User: The target is a secreted protein with this sequence: MPLLVPPAPAPALLSVLAALSSPTAVLEARTPALRTAEGPLDAEHPLPVHVFEPASVPGALPQARLTGWRFHIRVGARVAAAGETVATPDGWVFSRFSEGPYLVSTERALRQADALPATYQPHLLSVPGLYMLALWLHAVPRADAATAQPDPADLLIPLAPAPPGIASHRVYRLVELAPVLNVRLAPPPLAGSPA

The starting nanobody is: QVQLQESGGGLVQTGGSLRLSCKASGRQPPYNDQAWSRQAPGKQREFVASIEENITRAYYSGSVKGRFTVSRDNAKETVYLQMNDLKPEDSAVYYCAAVWETGLNNQWEHLHYWGRGTQVTVSS

Structure prediction before any mutation:
Amino acid sequence: MPLLVPPAPAPALLSVLAALSSPTAVLEARTPALRTAEGPLDAEHPLPVHVFEPASVPGALPQARLTGWRFHIRVGARVAAAGETVATPDGWVFSRFSEGPYLVSTERALRQADALPATYQPHLLSVPGLYMLALWLHAVPRADAATAQPDPADLLIPLAPAPPGIASHRVYRLVELAPVLNVRLAPPPLAGSPA
Amino acid sequence: QVQLQESGGGLVQTGGSLRLSCKASGRQPPYNDQAWSRQAPGKQREFVASIEENITRAYYSGSVKGRFTVSRDNAKETVYLQMNDLKPEDSAVYYCAAVWETGLNNQWEHLHYWGRGTQVTVSS
């Protein structure tokens, strides 16, 4: 079933498109594919980015906090980078271009989600304390992405690379994986920095 | 094909107010957001404000926050920009936009349409 992509805020999309038109922003990017691009650059496929917040009560669902909107940057027929946007006092604004294994892994996870028998709304769920990113398939396909929260019918697909003991590209039920994440995030307070 | 027509520009003194309108006409695809941008001579076009179609959530640039208000009348398919406490640096051509994103991941695309613009001039 096709995924229903949530619309990005206009300032987020417009700021990414402005950055793609800026020779300085593209040339200063730490993304070789953009710097050497042959052909038109465009932004596509927004994904709202959330930080995972463990449940404070045993058995309760976790929470998600929206922190950004991520766009894939297409060069001709292929996705070559991501464009990241964040909230500021000036609204949603472009922050940076990026590349890396999550780019390819996100594309693969989206194809896996397309093959599922139900329609989902795709989000990214970051678990900074575990250096983990997952595709979050929200079972409320027309939800407002800015206020979306985990639902019992939601699925997670951990992106590669994933932490030991969590299988990348496996389709998990959120209610089965979230307790594992909660345990791993529990004390000690000396946990490392998020990735 | 969507056509956007801005109106309500003109000459106003510093500290004054104007209300811009943007009326959409023609074939109307669903759109997610309507936005205002502006361009002063010799400067890049900059974002001013936007409003989401189905939710009254609005976004503002830092330079206009607190002075400008964007609103939508869905029945008239019209978006307004109320501009208060105008300053000479607000002088620009103001452009309306309609922003549409397809909802399907395998056919995702974006469209945005700009109006012809309306001049706002704020005198000292």

Model: All the structures and outcomes here are computed by a predictive model, and none has been tested experimentally.

User: With residues numbered sequentially along each chain, the first trial is Y59R, in CDR2. What does it do?

Model: The binder's Tyr59 rests against target Pro9, Pro11 and Trp92. With the mutation, predicted affinity falls sharply, and the model cannot place the binder reliably. Proline and tryptophan rings make good partners for a flat aromatic side chain, and a flexible, charged arginine is probably a poor substitute. The starting design remains the template.

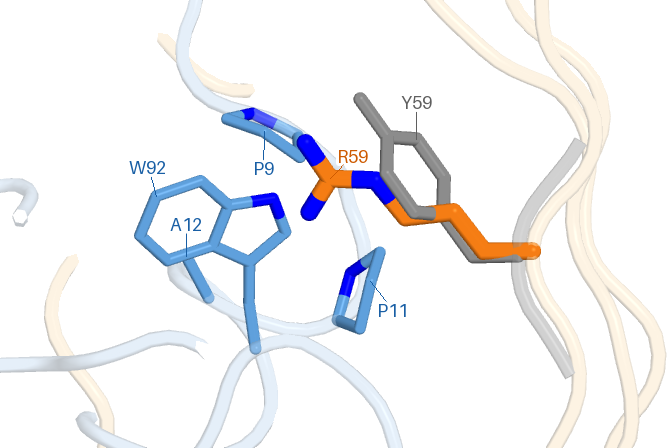
Y59R overlaid on the template's pose, with the old side chain in gray, the new one in orange and target Pro9, Pro11, Ala12 and Trp92 in blue. Throughout, dashed lines are the polar contacts of just the one model drawn; the text follows the consensus of the predictions, so the two can differ.

User: What about R57Y, in the same loop?

Model: The binder's Arg57 forms a salt bridge with Asp144, in a loop of the target. The calculation strongly disfavors tyrosine here and yields no dependable pose. A neutral side chain cannot pair its charge with the aspartate, which is the likely cost. The template keeps its arginine.

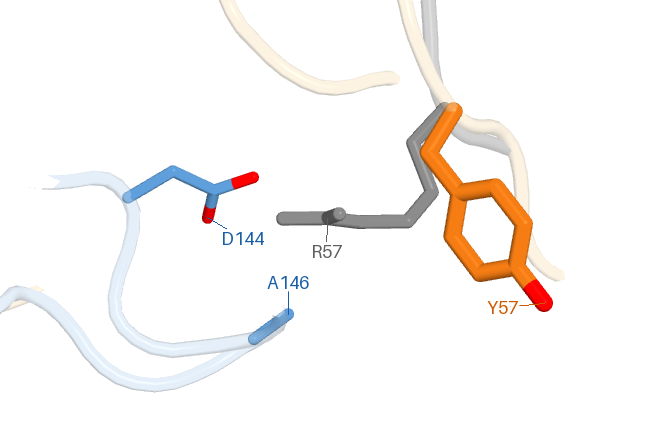
R57Y overlaid on the template's pose, beside target Asp144 and Ala146.

User: How does H112L fare in CDR3?

Model: The binder's His112 only grazes target Leu17. Predicted affinity rises with the mutation, and this variant becomes the template. The new Leu112 settles against target Leu14, which lies on a helix with Leu13 and Leu17. That row of leucines is a hydrophobic surface, so a compact nonpolar side chain plausibly suits it better than a polar imidazole.

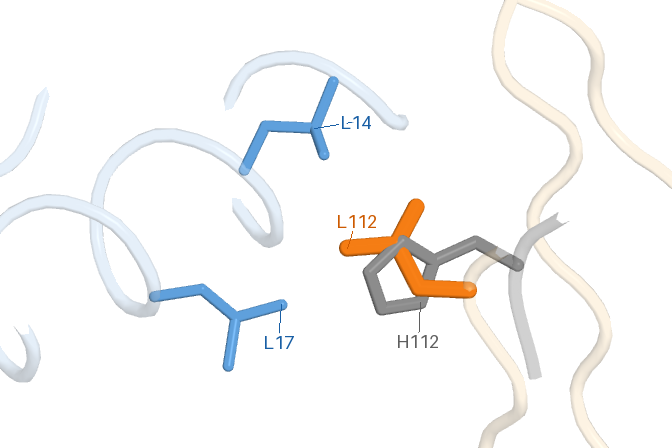
H112L next to target Leu14 and Leu17.

User: And S50K, in CDR2?

Model: The binder's Ser50 makes faint contact with target Ala10 and Pro11. The lysine variant ranks far worse and is dropped. Its placement is too uncertain to read contacts from, but a long, charged side chain may find neither room nor an acidic partner beside these nonpolar residues. A residue that contributes little contact is not necessarily free to grow.

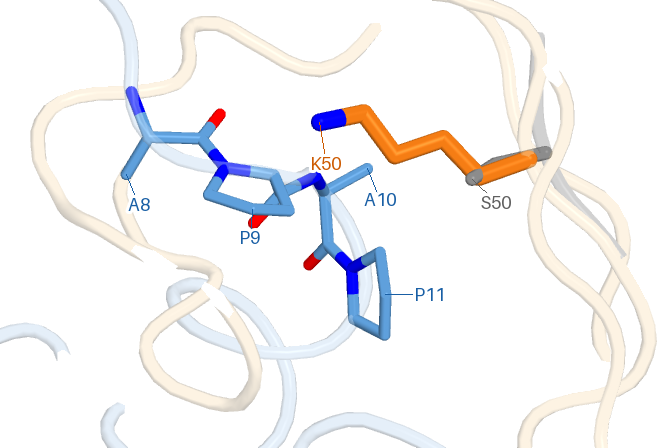
S50K overlaid on the template's pose, near target Ala8, Pro9, Ala10 and Pro11.

User: What happens with E101D?

Model: Glu101, in the binder's CDR3, lies against target Pro7 and hydrogen-bonds to the backbone of target Ala8. Predicted affinity is about the same with aspartate, so the template stays as it is. Shorter by one carbon, Asp101 loses the hydrogen bond and just brushes Pro7. The glutamate's contacts therefore seem to add little.

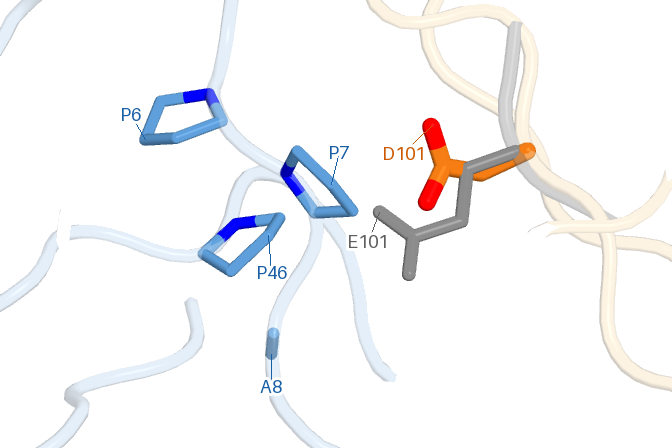
E101D with target Pro6, Pro7, Ala8 and Pro46.

User: How does R57Y do now that the template carries Leu112?

Model: The binder's Arg57 still pairs with target Asp144 in this template. The mutation again underperforms badly in silico, with no trustworthy pose, and is set aside. The added hydrophobic contact in CDR3 apparently cannot make up for losing the salt bridge.

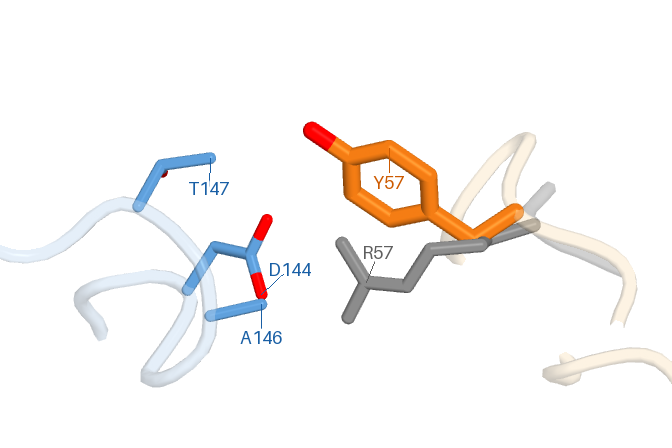
R57Y overlaid on the template's pose, near target Asp144, Ala146 and Thr147.

User: What does L112F do?

Model: The binder's Leu112 sits against target Leu14. Phenylalanine is expected to reduce affinity greatly, and the model no longer settles on a binding position. Hydrophobicity alone is evidently not enough. Leucine ranks above both histidine and phenylalanine, which suggests that a branched aliphatic side chain fits this spot and that a large, rigid ring crowds it. Leu112 stays.

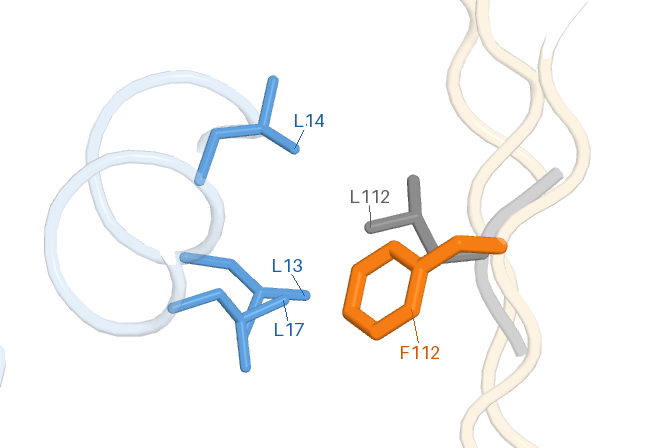
L112F overlaid on the template's pose, by target Leu13, Leu14 and Leu17.

User: What about E52F, in CDR2?

Model: The binder's Glu52 has no consistent contact with the target. The variant ranks much worse, lacks a reliable pose and is not kept. The contacts do not explain this. A bulky ring might disturb CDR2 or crowd the nearby stretch of target from Ala8 to Pro11, but that is conjecture.

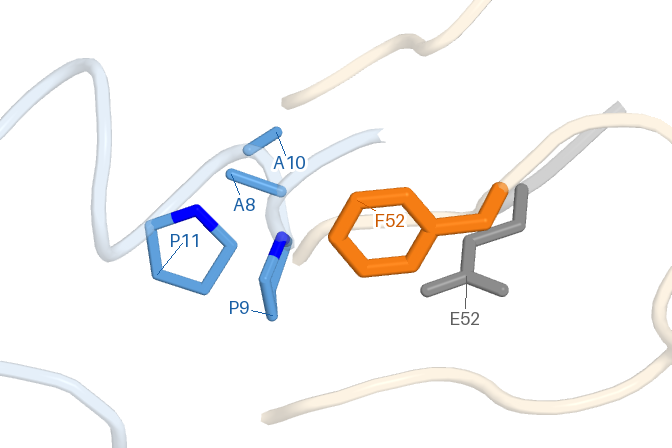
E52F overlaid on the template's pose, with target Ala8, Pro9, Ala10 and Pro11.

User: And R57K?

Model: This exchanges the binder's salt-bridging partner for target Asp144 for another basic residue. Predicted affinity falls steeply, and the template retains Arg57. Lys57 makes no salt bridge and only skims target Ala146. Since both tyrosine and lysine fare poorly, the site seems to need more than a positive charge, probably arginine's longer reach and its flat guanidinium group, which can engage both oxygens of a carboxylate.

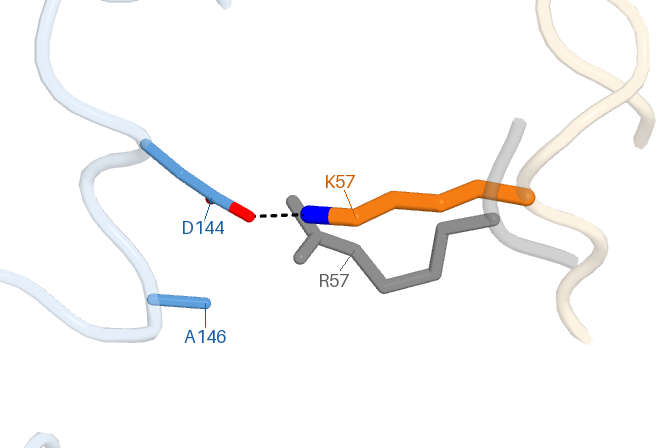
R57K beside target Asp144 and Ala146.

User: What comes of E101R?

Model: This reverses the charge of the binder's Glu101, which touches target Pro7 and bonds to the Ala8 backbone. The calculation neither favors nor disfavors it, and the template is unchanged. Arg101 makes only glancing contact with target Pro7, Ala8 and Leu13. Nearby, the binder's Asn105 gains a hydrogen bond to the backbone of target Leu3 while losing those to target His45 and Asp114. With glutamate, aspartate and arginine ranking alike, charge appears to matter little at position 101.

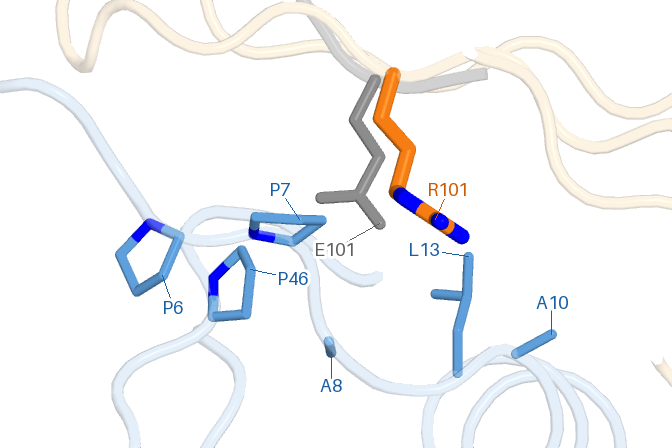
E101R among target Pro6, Pro7, Ala8, Ala10, Leu13 and Pro46.

User: How about H110Y, in CDR3?

Model: The binder's His110 leans on target Leu13 and Leu17, and hydrogen-bonds to target Asp42 and the backbone of Ala43. Tyrosine outperforms it in silico and joins Leu112 in the template. Tyr110 gives up the bond to Ala43, but keeps both leucine contacts and the bond to Asp42, and now packs against that aspartate too. Its larger ring and hydroxyl probably suit this boundary between a hydrophobic helix and an acidic strand residue. Two contacts also appear in the binder's framework: Phe47 meets target Leu14, and Lys65 hydrogen-bonds to the backbone of target Pro89.

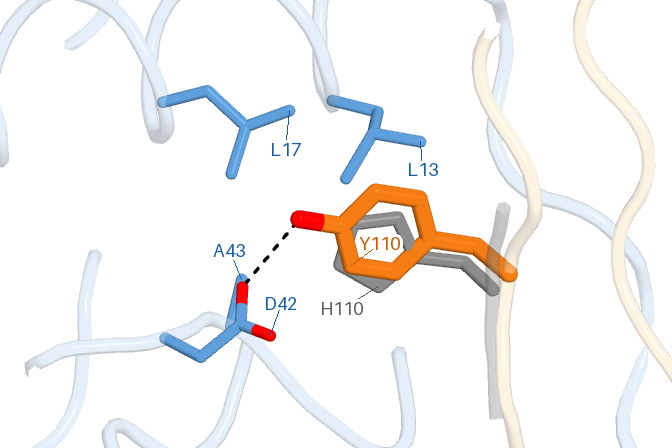
H110Y with target Leu13, Leu17, Asp42 and Ala43.

User: What does L111R do, one position along?

Model: The binder's Leu111 makes no lasting contact with the target. The variant ranks about level with the template and is not adopted. Arg111 does not engage the target either. The framework contacts from Phe47 to target Leu14 and from Lys65 to target Pro89 disappear at no evident cost, which suggests that they are secondary.

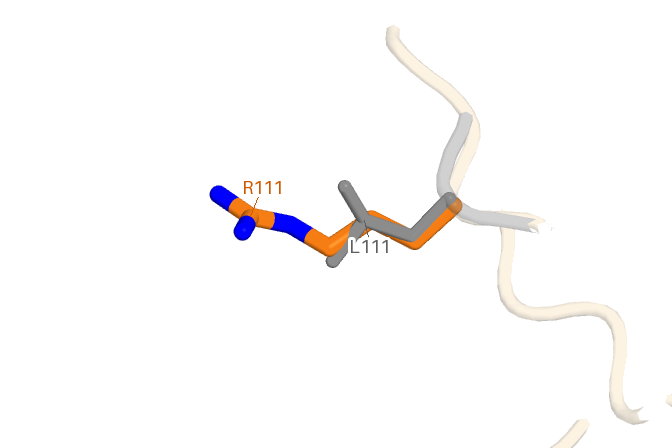
L111R, with no target residue close enough to be drawn.

User: And W108T?

Model: Trp108, in the binder's CDR3, lies across target Val5 and the strand residues Glu44, His45 and Pro46. Threonine is heavily disfavored by the calculation, and no convincing pose emerges. The broad indole ring spans two separate segments of the target, which a small side chain presumably cannot do. The template keeps Trp108.

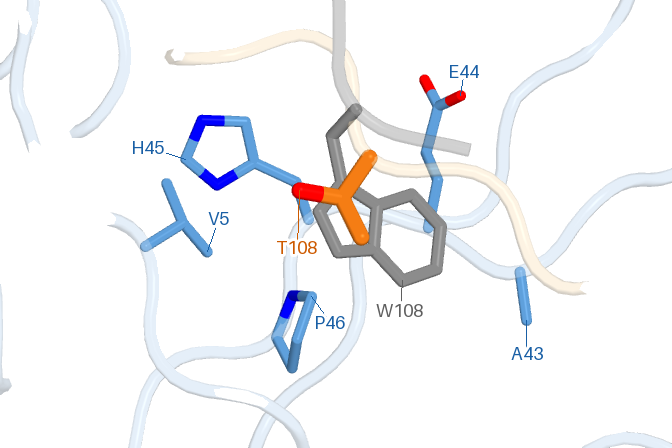
W108T against target Val5, Ala43, Glu44, His45 and Pro46.

User: What happens with E109R?

Model: The binder's Glu109 has no stable partner on the target. Predicted affinity holds roughly steady, so the template does not change. Although target Glu44 is in the vicinity, Arg109 forms no persistent contact with it or any other target residue. Merely putting an opposite charge nearby seems to bring no benefit here.

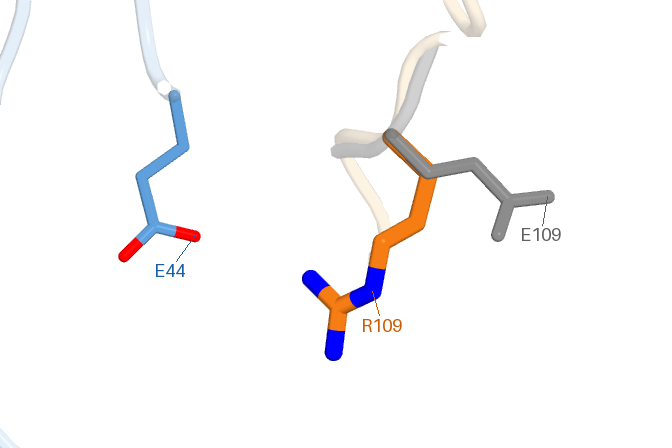
E109R near target Glu44.

User: And W100L?

Model: Trp100, also in the binder's CDR3, does not regularly touch the target. The leucine variant performs much like the template in silico and is not carried forward. Leu100 also stays clear of the target. The contrast with Trp108 suggests that a large aromatic residue matters for what it touches, more than for its presence in the loop.

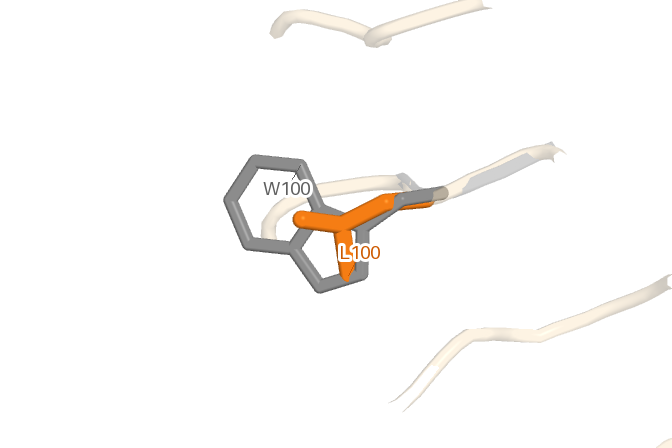
W100L, with no target residue near enough to be shown.

User: Which design comes out best overall?

Model: The best carries H110Y+H112L. It ranks far better than the starting nanobody, and its interface is predicted with confidence.

Its sequence is: QVQLQESGGGLVQTGGSLRLSCKASGRQPPYNDQAWSRQAPGKQREFVASIEENITRAYYSGSVKGRFTVSRDNAKETVYLQMNDLKPEDSAVYYCAAVWETGLNNQWEYLLYWGRGTQVTVSS

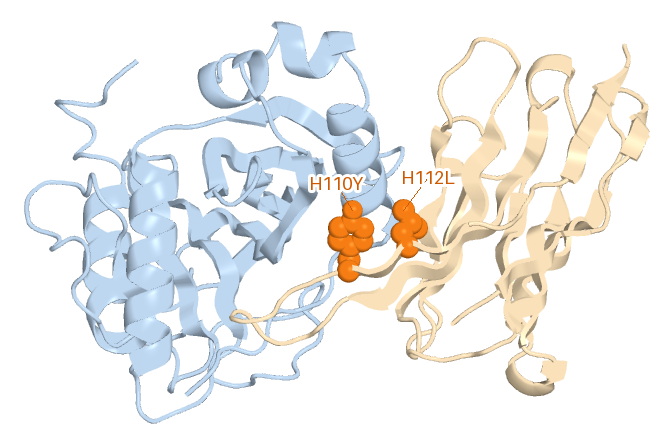
The whole final complex, with the target in pale blue, the binder in pale orange and the side chains changed by H110Y+H112L as orange spheres.

User: So what does this target want from a binder?

Model: The predictions favor keeping three anchors on the binder: Arg57 for the salt bridge to target Asp144, aromatic Tyr59 against target Pro9, Pro11 and Trp92, and broad Trp108 over target Val5 and Glu44 to Pro46. Along the target's leucine-rich helix, they favor tyrosine at binder position 110, where it also bonds to target Asp42, and leucine at 112, against target Leu14.

The modelled interface also includes backbone hydrogen bonds from binder Gly103 and Asn105 to target Val5 and Leu3, and from binder Asp33 to the target's Ala10 backbone. Binder Phe47 packs against target Pro11 and Leu14, and binder Trp114 against Leu14 as well. None of these positions is mutated in the trials, so their importance is untested.

Binder positions 100, 101, 109 and 111 tolerate the substitutions tried, with no predicted gain. The calculations argue against lysine or tyrosine at 57, arginine at 59, a small residue such as threonine at 108, lysine at 50, and phenylalanine at 52 or 112.